Antibody replacements against a DUF2218 domain-containing protein

The target is a DUF2218 domain-containing protein from Pseudomonadota. Its site is a mostly helical surface bordered by loops, and the binder is an antibody Fv.

Target sequence: MPAKQAQVSTTHASRYIKRLCKHFAHKVESTWDEQQGVTDFPFGRCVMQADGAQLALHCTADDDTQLERVCWVVTDHLERFSVAVEQGDALSVEWQAA

Starting design: VH: EVQLVQSGAEVKKPGSSVKVSCKASGGFLGFRAISWVRQAPGQGLEWMGGILPFMGETNYAQKFQGRVTITADESTSTAYMELSSLRSEDTAVYYCARTFLVGRSLYVDSWGQGTLVTVSS VL: NFMLTQPHSVSESPGKTVTISCTRSSGSIRRYSVYWYQQRPGSAPTTVIYRNNNRASGVPDRFSGSIDSSSNSASLTISGLKTEDEADYYCQSSDLARYTIVFGGGTKLTVL

Numbering is sequential along each chain. All structures and binding effects here are computed predictions, not laboratory measurements. Each mutant is made from the running best, initially the starting design, and compared with it.

1. Is the heavy-chain F28E mutant a weaker or stronger partner for the target? Result: Neither, by prediction, and it is not kept. Phe28 rests against target Arg69, whereas Glu28 meets target Thr65. Heavy-chain Arg32 and Leu101 gain contacts while heavy-chain Arg104 leaves target Val83, so gains and losses may cancel.

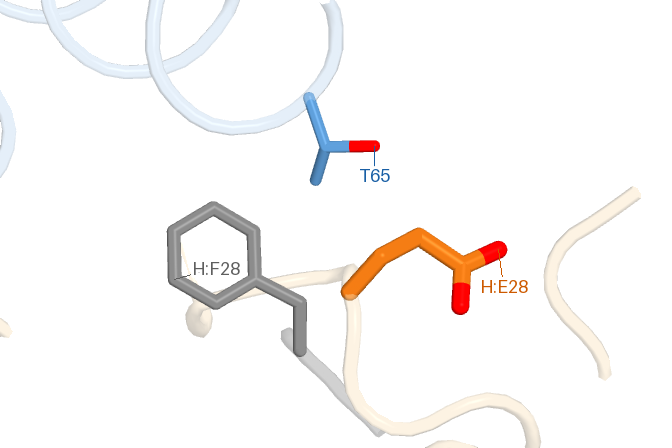
Heavy-chain F28E beside target Thr65, with the old side chain gray, the new one orange and the target blue. In every panel, a dashed line is a polar contact in that particular model; the discussion ignores those that don't recur across predictions.

2. Suppose heavy-chain R32P is introduced. What happens to binding? Result: Little change is predicted, and Arg32 stays. The arginine lies against target Trp72, which proline only grazes, suggesting that this contact contributes little in the starting design.

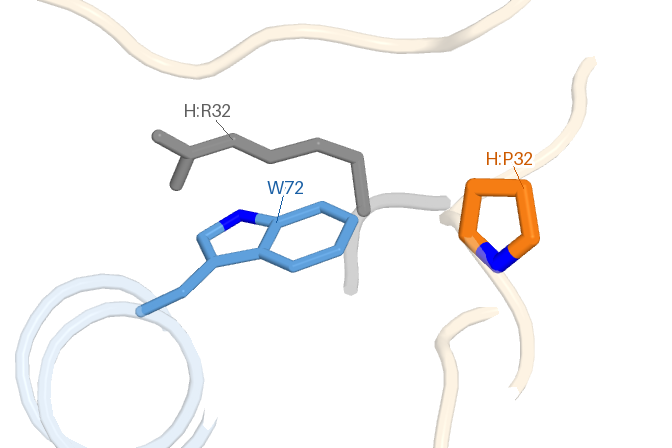
Heavy-chain R32P beside target Trp72.

3. Is heavy-chain F31Y an improvement over the running best? Result: No, it is predicted to be on par and is not kept. Both rings lean on target Arg69, which may explain the tie. The backbone hydrogen bond to target Trp72 disappears, as does heavy-chain Arg32's packing there, while heavy-chain Phe54 gains target Val28.

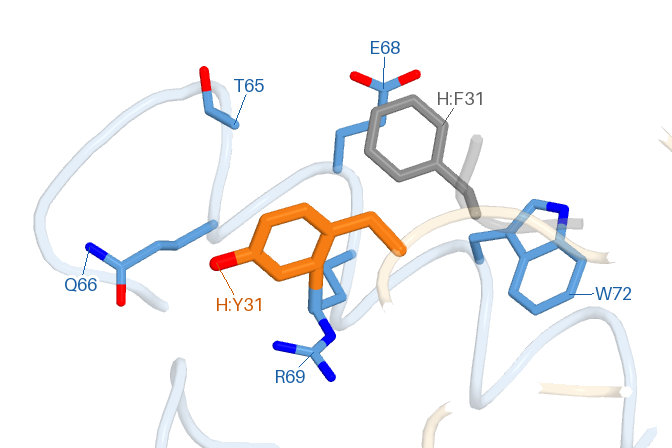
Heavy-chain F31Y with target Thr65, Gln66, Glu68, Arg69 and Trp72.

4. Should heavy-chain F28S be considered a downgrade? Result: No, it is modelled as a lateral move, and Phe28 stays. Small, polar serine gives up the packing on target Arg69 and finds no lasting substitute. As with F28E, the ring appears dispensable.

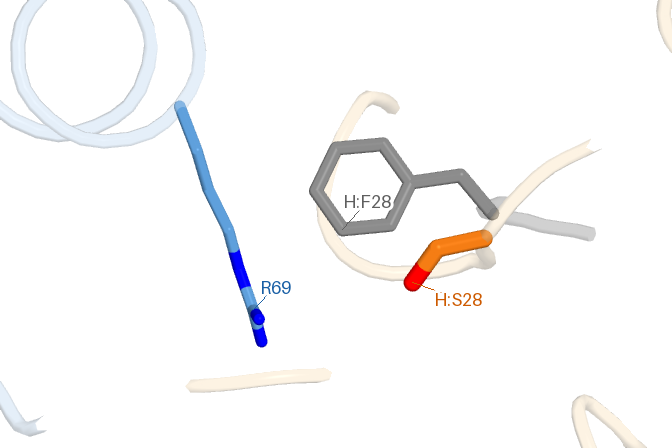
Heavy-chain F28S beside target Arg69.

5. Is heavy-chain L29Q/G30L harmful or helpful? Result: Helpful, by prediction, and it becomes the running best. Neither original CDR-H1 residue holds a steady contact, but Gln29 now lies against target Arg69 and Leu30 against target Thr65. Heavy-chain Arg32 and Phe54 add packing on target Asp76 and Lys27, respectively, while heavy-chain Arg104 loses target Val83. The loop probably covers the helix better, though neither replacement can be credited alone.

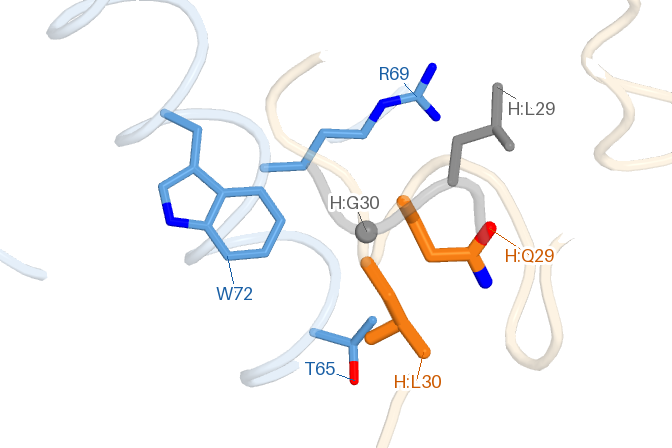
Heavy-chain L29Q/G30L with target Thr65, Arg69 and Trp72.

6. Does heavy-chain Q29D leave binding increased, decreased or unchanged? Result: Greatly decreased in the prediction, so Gln29 stays. Glutamine packs against target Arg69, but the mutant cannot be placed reliably. Although aspartate might seem a natural partner for arginine, its shorter reach or its charge near target Glu68 may count against it.

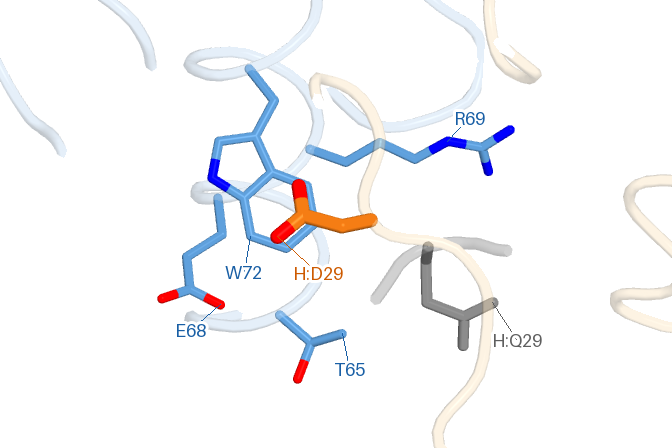
Heavy-chain Q29D overlaid on the earlier pose, with target Thr65, Glu68, Arg69 and Trp72.

7. Is the heavy-chain N59R/R98I mutant a weaker or stronger partner? Result: Far weaker, as modelled, and it is discarded. In the running best, Asn59 hydrogen-bonds to target Arg80 and Arg98 just brushes target Trp72. The mutant has no dependable binding geometry. Arg59 could repel target Arg80, or Ile98 could disturb the base of CDR-H3; the effects cannot be separated.

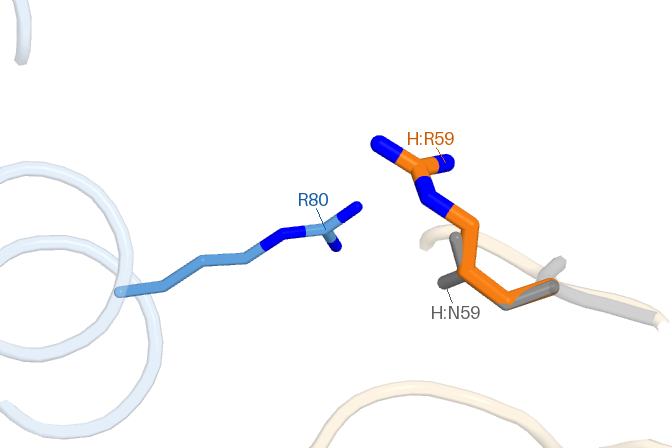
Heavy-chain N59R overlaid on the earlier pose, beside target Arg80.

8. Suppose heavy-chain F54I/E57R is introduced. What happens to binding? Result: It is expected to weaken sharply, and neither replacement is kept. Phe54 nestles among target Lys27, Val28, Phe41, Pro42, Phe43 and Val73, while Glu57 hydrogen-bonds to target His23 and His77. The mutant's placement is uncertain. Isoleucine may underfill the pocket, and arginine cannot accept hydrogen bonds as glutamate does; either could be responsible.

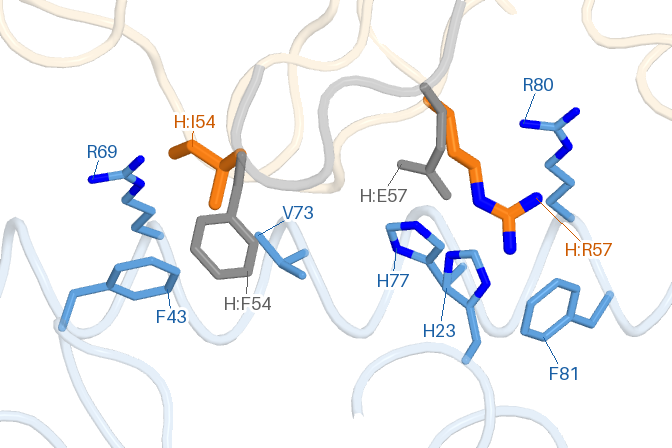
Heavy-chain F54I/E57R overlaid on the earlier pose, with target residues including His23, Phe43, Val73 and His77.

9. Is heavy-chain Q29D/light-chain A97N an improvement over the running best? Result: No, it is a large predicted step backward and is dropped. Beforehand, Gln29 meets target Arg69 and Ala97 skims target Val83; afterward, no trustworthy complex emerges. Q29D alone already causes a large loss, so this says little about A97N.

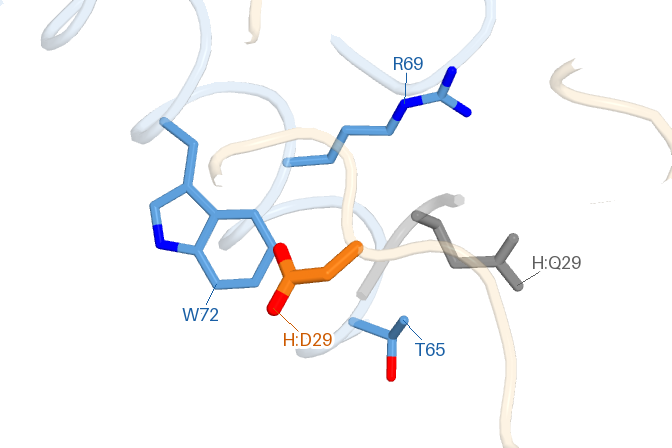
Heavy-chain Q29D overlaid on the earlier pose, with target Thr65, Arg69 and Trp72.

10. Should heavy-chain M55P/N59E count as a downgrade? Result: Yes, a severe one by prediction, and the running best stands. Met55 lies across target His23, Phe24 and Lys27, and Asn59 bonds to target Arg80, but the mutant's contacts cannot be assigned with confidence. Glutamate could in principle suit that arginine, while proline may distort CDR-H2. Neither replacement is tested alone.

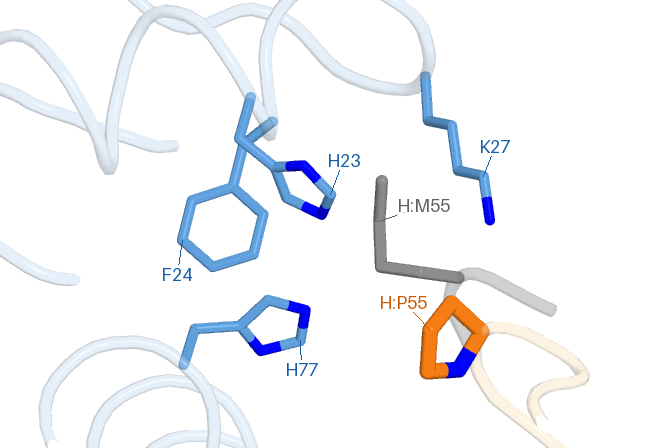
Heavy-chain M55P with target His23, Phe24, Lys27 and His77.

11. Is heavy-chain F54L harmful or helpful? Result: Very harmful, as computed, so Phe54 stays. Its ring fills the largely hydrophobic pocket around target Phe41, Pro42 and Phe43, and its backbone hydrogen-bonds to target Lys27. With leucine, no convincing arrangement is found. Hydrophobicity alone seems insufficient without the ring's size and flat shape.

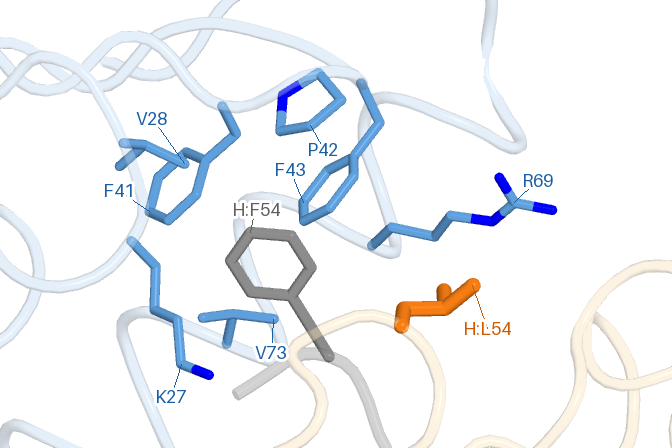
Heavy-chain F54L with target residues including Lys27, Val28, Phe41, Pro42 and Phe43.

12. Is binding increased, decreased or unchanged by heavy-chain P53V? Result: Greatly increased in the prediction, making this the running best. Pro53 has no steady contact, and Val53 only grazes target Arg69, too little to explain the gain. Elsewhere, heavy-chain Arg104 adds packing and a backbone hydrogen bond with target Glu79, while heavy-chain Met55 leaves target His23. Removing proline's backbone constraint may let the antibody settle better.

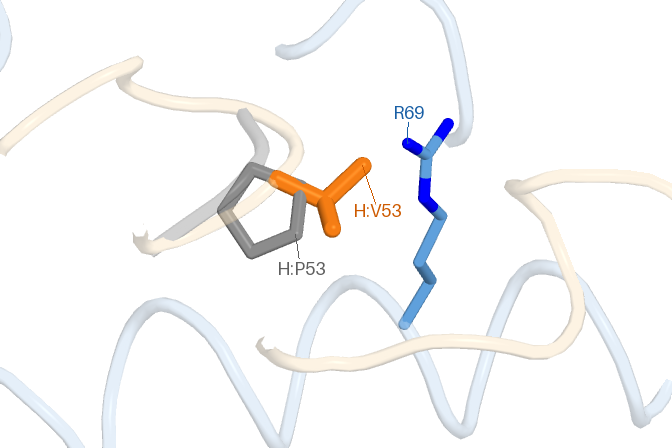
Heavy-chain P53V beside target Arg69.

13. Is the heavy-chain F31I mutant a weaker or stronger partner? Result: Stronger, as modelled, and it becomes the running best. By now Phe31 makes only glancing contact with target Arg69 and Trp72, and Ile31 merely brushes Trp72. Heavy-chain Met55 also loses packing on target His77. These contacts do not explain the improvement.

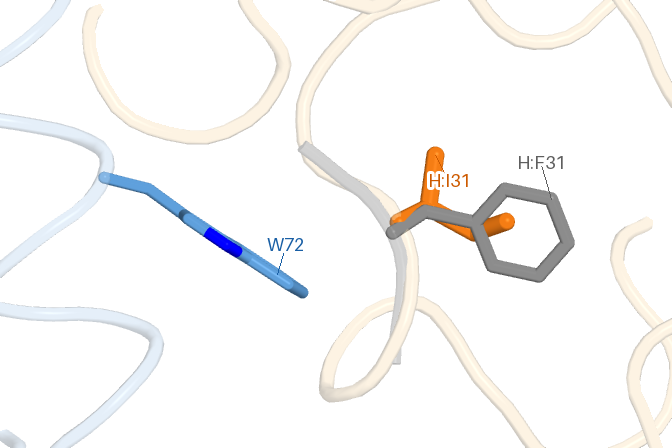
Heavy-chain F31I beside target Trp72.

14. Suppose heavy-chain R104D is introduced. What happens to binding? Result: It is predicted to weaken, so Arg104 stays. This CDR-H3 arginine lies along target Glu79, Ala90 and Leu91, with a backbone hydrogen bond to Glu79 and a bond to Ala90's backbone. Aspartate holds none of these, probably because it is short and shares Glu79's charge. Light-chain Leu96 also loses target Glu79, Arg80 and Val83, and new contacts from heavy-chain Phe54 and Met55 apparently cannot compensate.

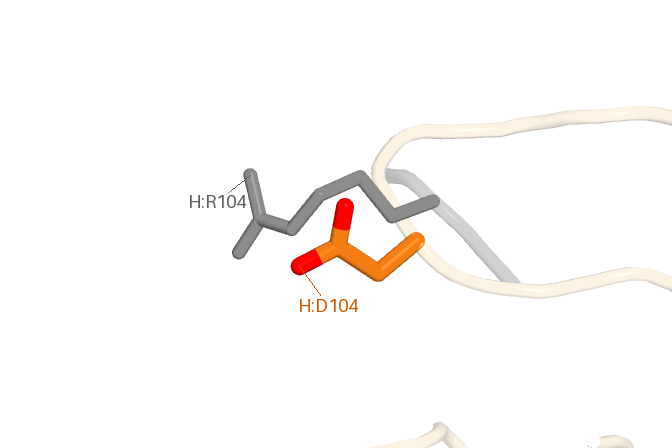
Heavy-chain R104D, with no target residue near enough to draw.

15. Is heavy-chain F54L an improvement now that the running best carries heavy-chain Val53 and Ile31? Result: No, it is again a large predicted step backward and is rejected. Leucine keeps target Phe43 and Val73 and adds Arg69, but loses Lys27, Val28, Phe41 and Pro42. Heavy-chain Met55 trades target Phe24 for Phe41 and Val73, while heavy-chain Glu57 and Arg104 shed contacts. An underfilled pocket seems to unsettle the wider interface.

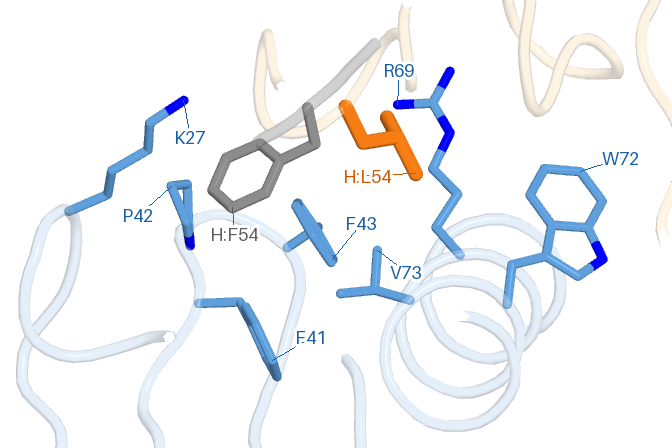
Heavy-chain F54L with target residues including Phe41, Phe43, Arg69 and Val73.

16. Should heavy-chain I31M/R32I be considered a downgrade? Result: Yes, a large one by prediction, and it is not kept. Met31 loses Ile31's faint contact with target Trp72. Ile32 packs against target Arg69 and Trp72 but lacks Arg32's salt bridge to target Asp76. Heavy-chain Phe54 also leaves target Val73, and heavy-chain Asn59 loses its bond to target Arg80. The missing salt bridge is a plausible cause, though the pair cannot establish that.

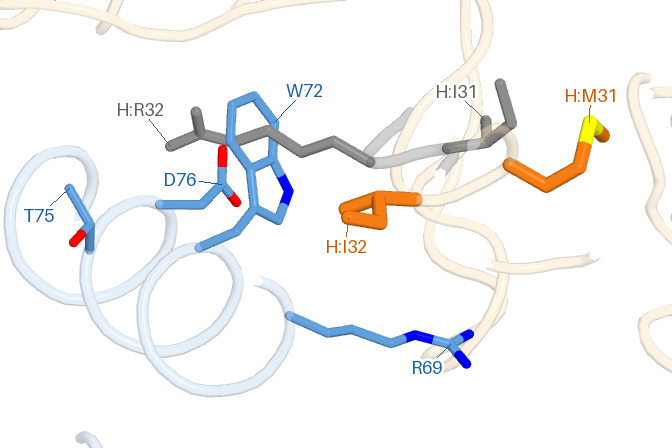
Heavy-chain I31M/R32I with target Arg69, Trp72, Thr75 and Asp76.

17. Is heavy-chain L30I harmful or helpful? Result: Neither, as computed, and Leu30 stays. Both isomers touch target Thr65 and Trp72 only lightly, so the position of the branch probably matters little.

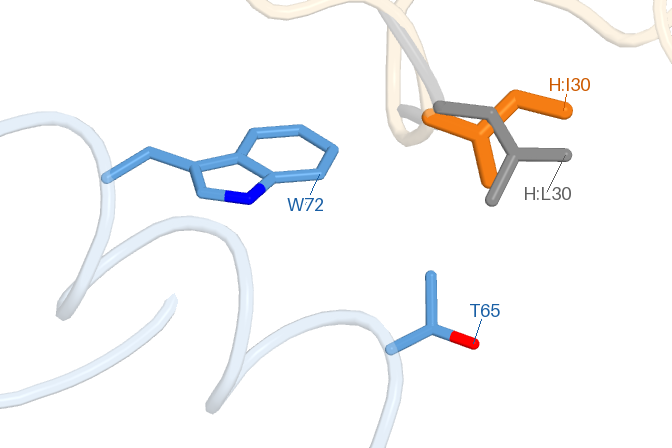
Heavy-chain L30I with target Thr65 and Trp72.

18. Does heavy-chain R32L leave binding increased, decreased or unchanged? Result: Greatly decreased in the prediction, so Arg32 stays. Leucine still meets target Trp72 and Asp76 and adds Val73, but cannot form the salt bridge. Heavy-chain Phe54, Asn59 and Arg104 lose target Val73, Arg80 and Leu91, respectively, although light-chain Tyr99 gains a hydrogen bond to target Asp76. The earlier tolerance of R32P may reflect a starting design that has no such salt bridge to lose.

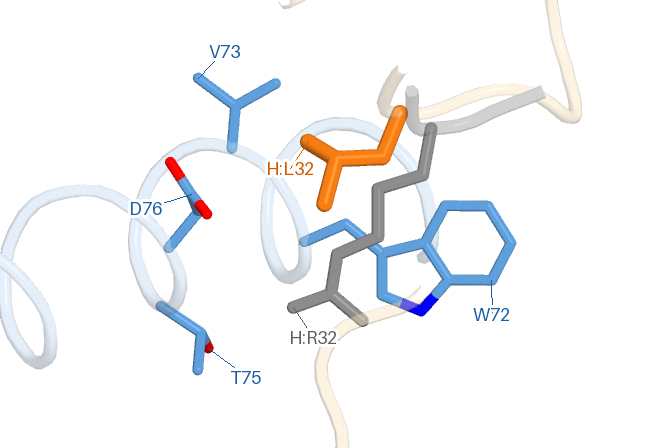
Heavy-chain R32L with target Trp72, Val73, Thr75 and Asp76.

The best design overall carries heavy-chain L29Q/G30L/F31I/P53V. It is predicted to bind far better than the starting design, with a confidently modelled interface.

Final design: VH: EVQLVQSGAEVKKPGSSVKVSCKASGGFQLIRAISWVRQAPGQGLEWMGGILVFMGETNYAQKFQGRVTITADESTSTAYMELSSLRSEDTAVYYCARTFLVGRSLYVDSWGQGTLVTVSS VL: NFMLTQPHSVSESPGKTVTISCTRSSGSIRRYSVYWYQQRPGSAPTTVIYRNNNRASGVPDRFSGSIDSSSNSASLTISGLKTEDEADYYCQSSDLARYTIVFGGGTKLTVL

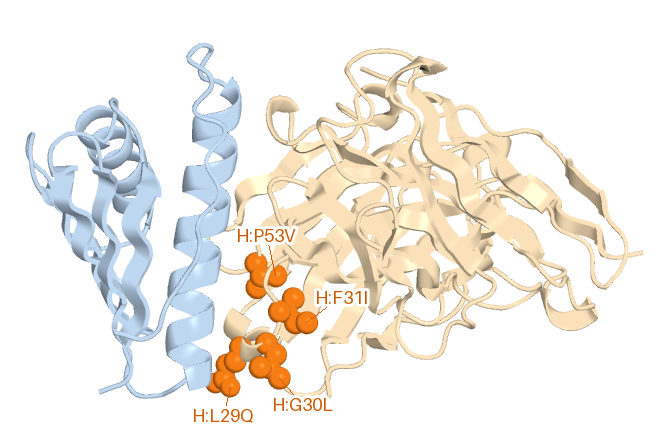
The final complex, with the target pale blue, the binder pale orange and side chains that differ from the start as orange spheres.

The predictions favor an interface centered on CDR-H2. Heavy-chain Phe54 supplies an aromatic ring for the pocket formed by target Lys27, Val28, Phe41, Pro42, Phe43 and Val73. Beside it, heavy-chain Met55 covers target Phe24 and Lys27, heavy-chain Glu57 bonds to target His23 and His77, and heavy-chain Asn59 bonds to target Arg80, though these three are replaced only in pairs of changes. Long, positive side chains are favored near the target's acids: heavy-chain Arg32 at target Asp76 and heavy-chain Arg104 at target Glu79. Light-chain Leu96, Ala97 and Tyr99 add packing around target Arg80 and Val83.

Around these contacts, the predictions prefer valine to proline at heavy-chain position 53, isoleucine to phenylalanine at 31, and glutamine at 29 together with leucine or isoleucine at 30. Position 28 appears permissive in the starting design. The heavy-chain choices they disfavor are leucine at 54, aspartate at 29 or 104, and a hydrophobic substitute for Arg32 once its salt bridge has formed.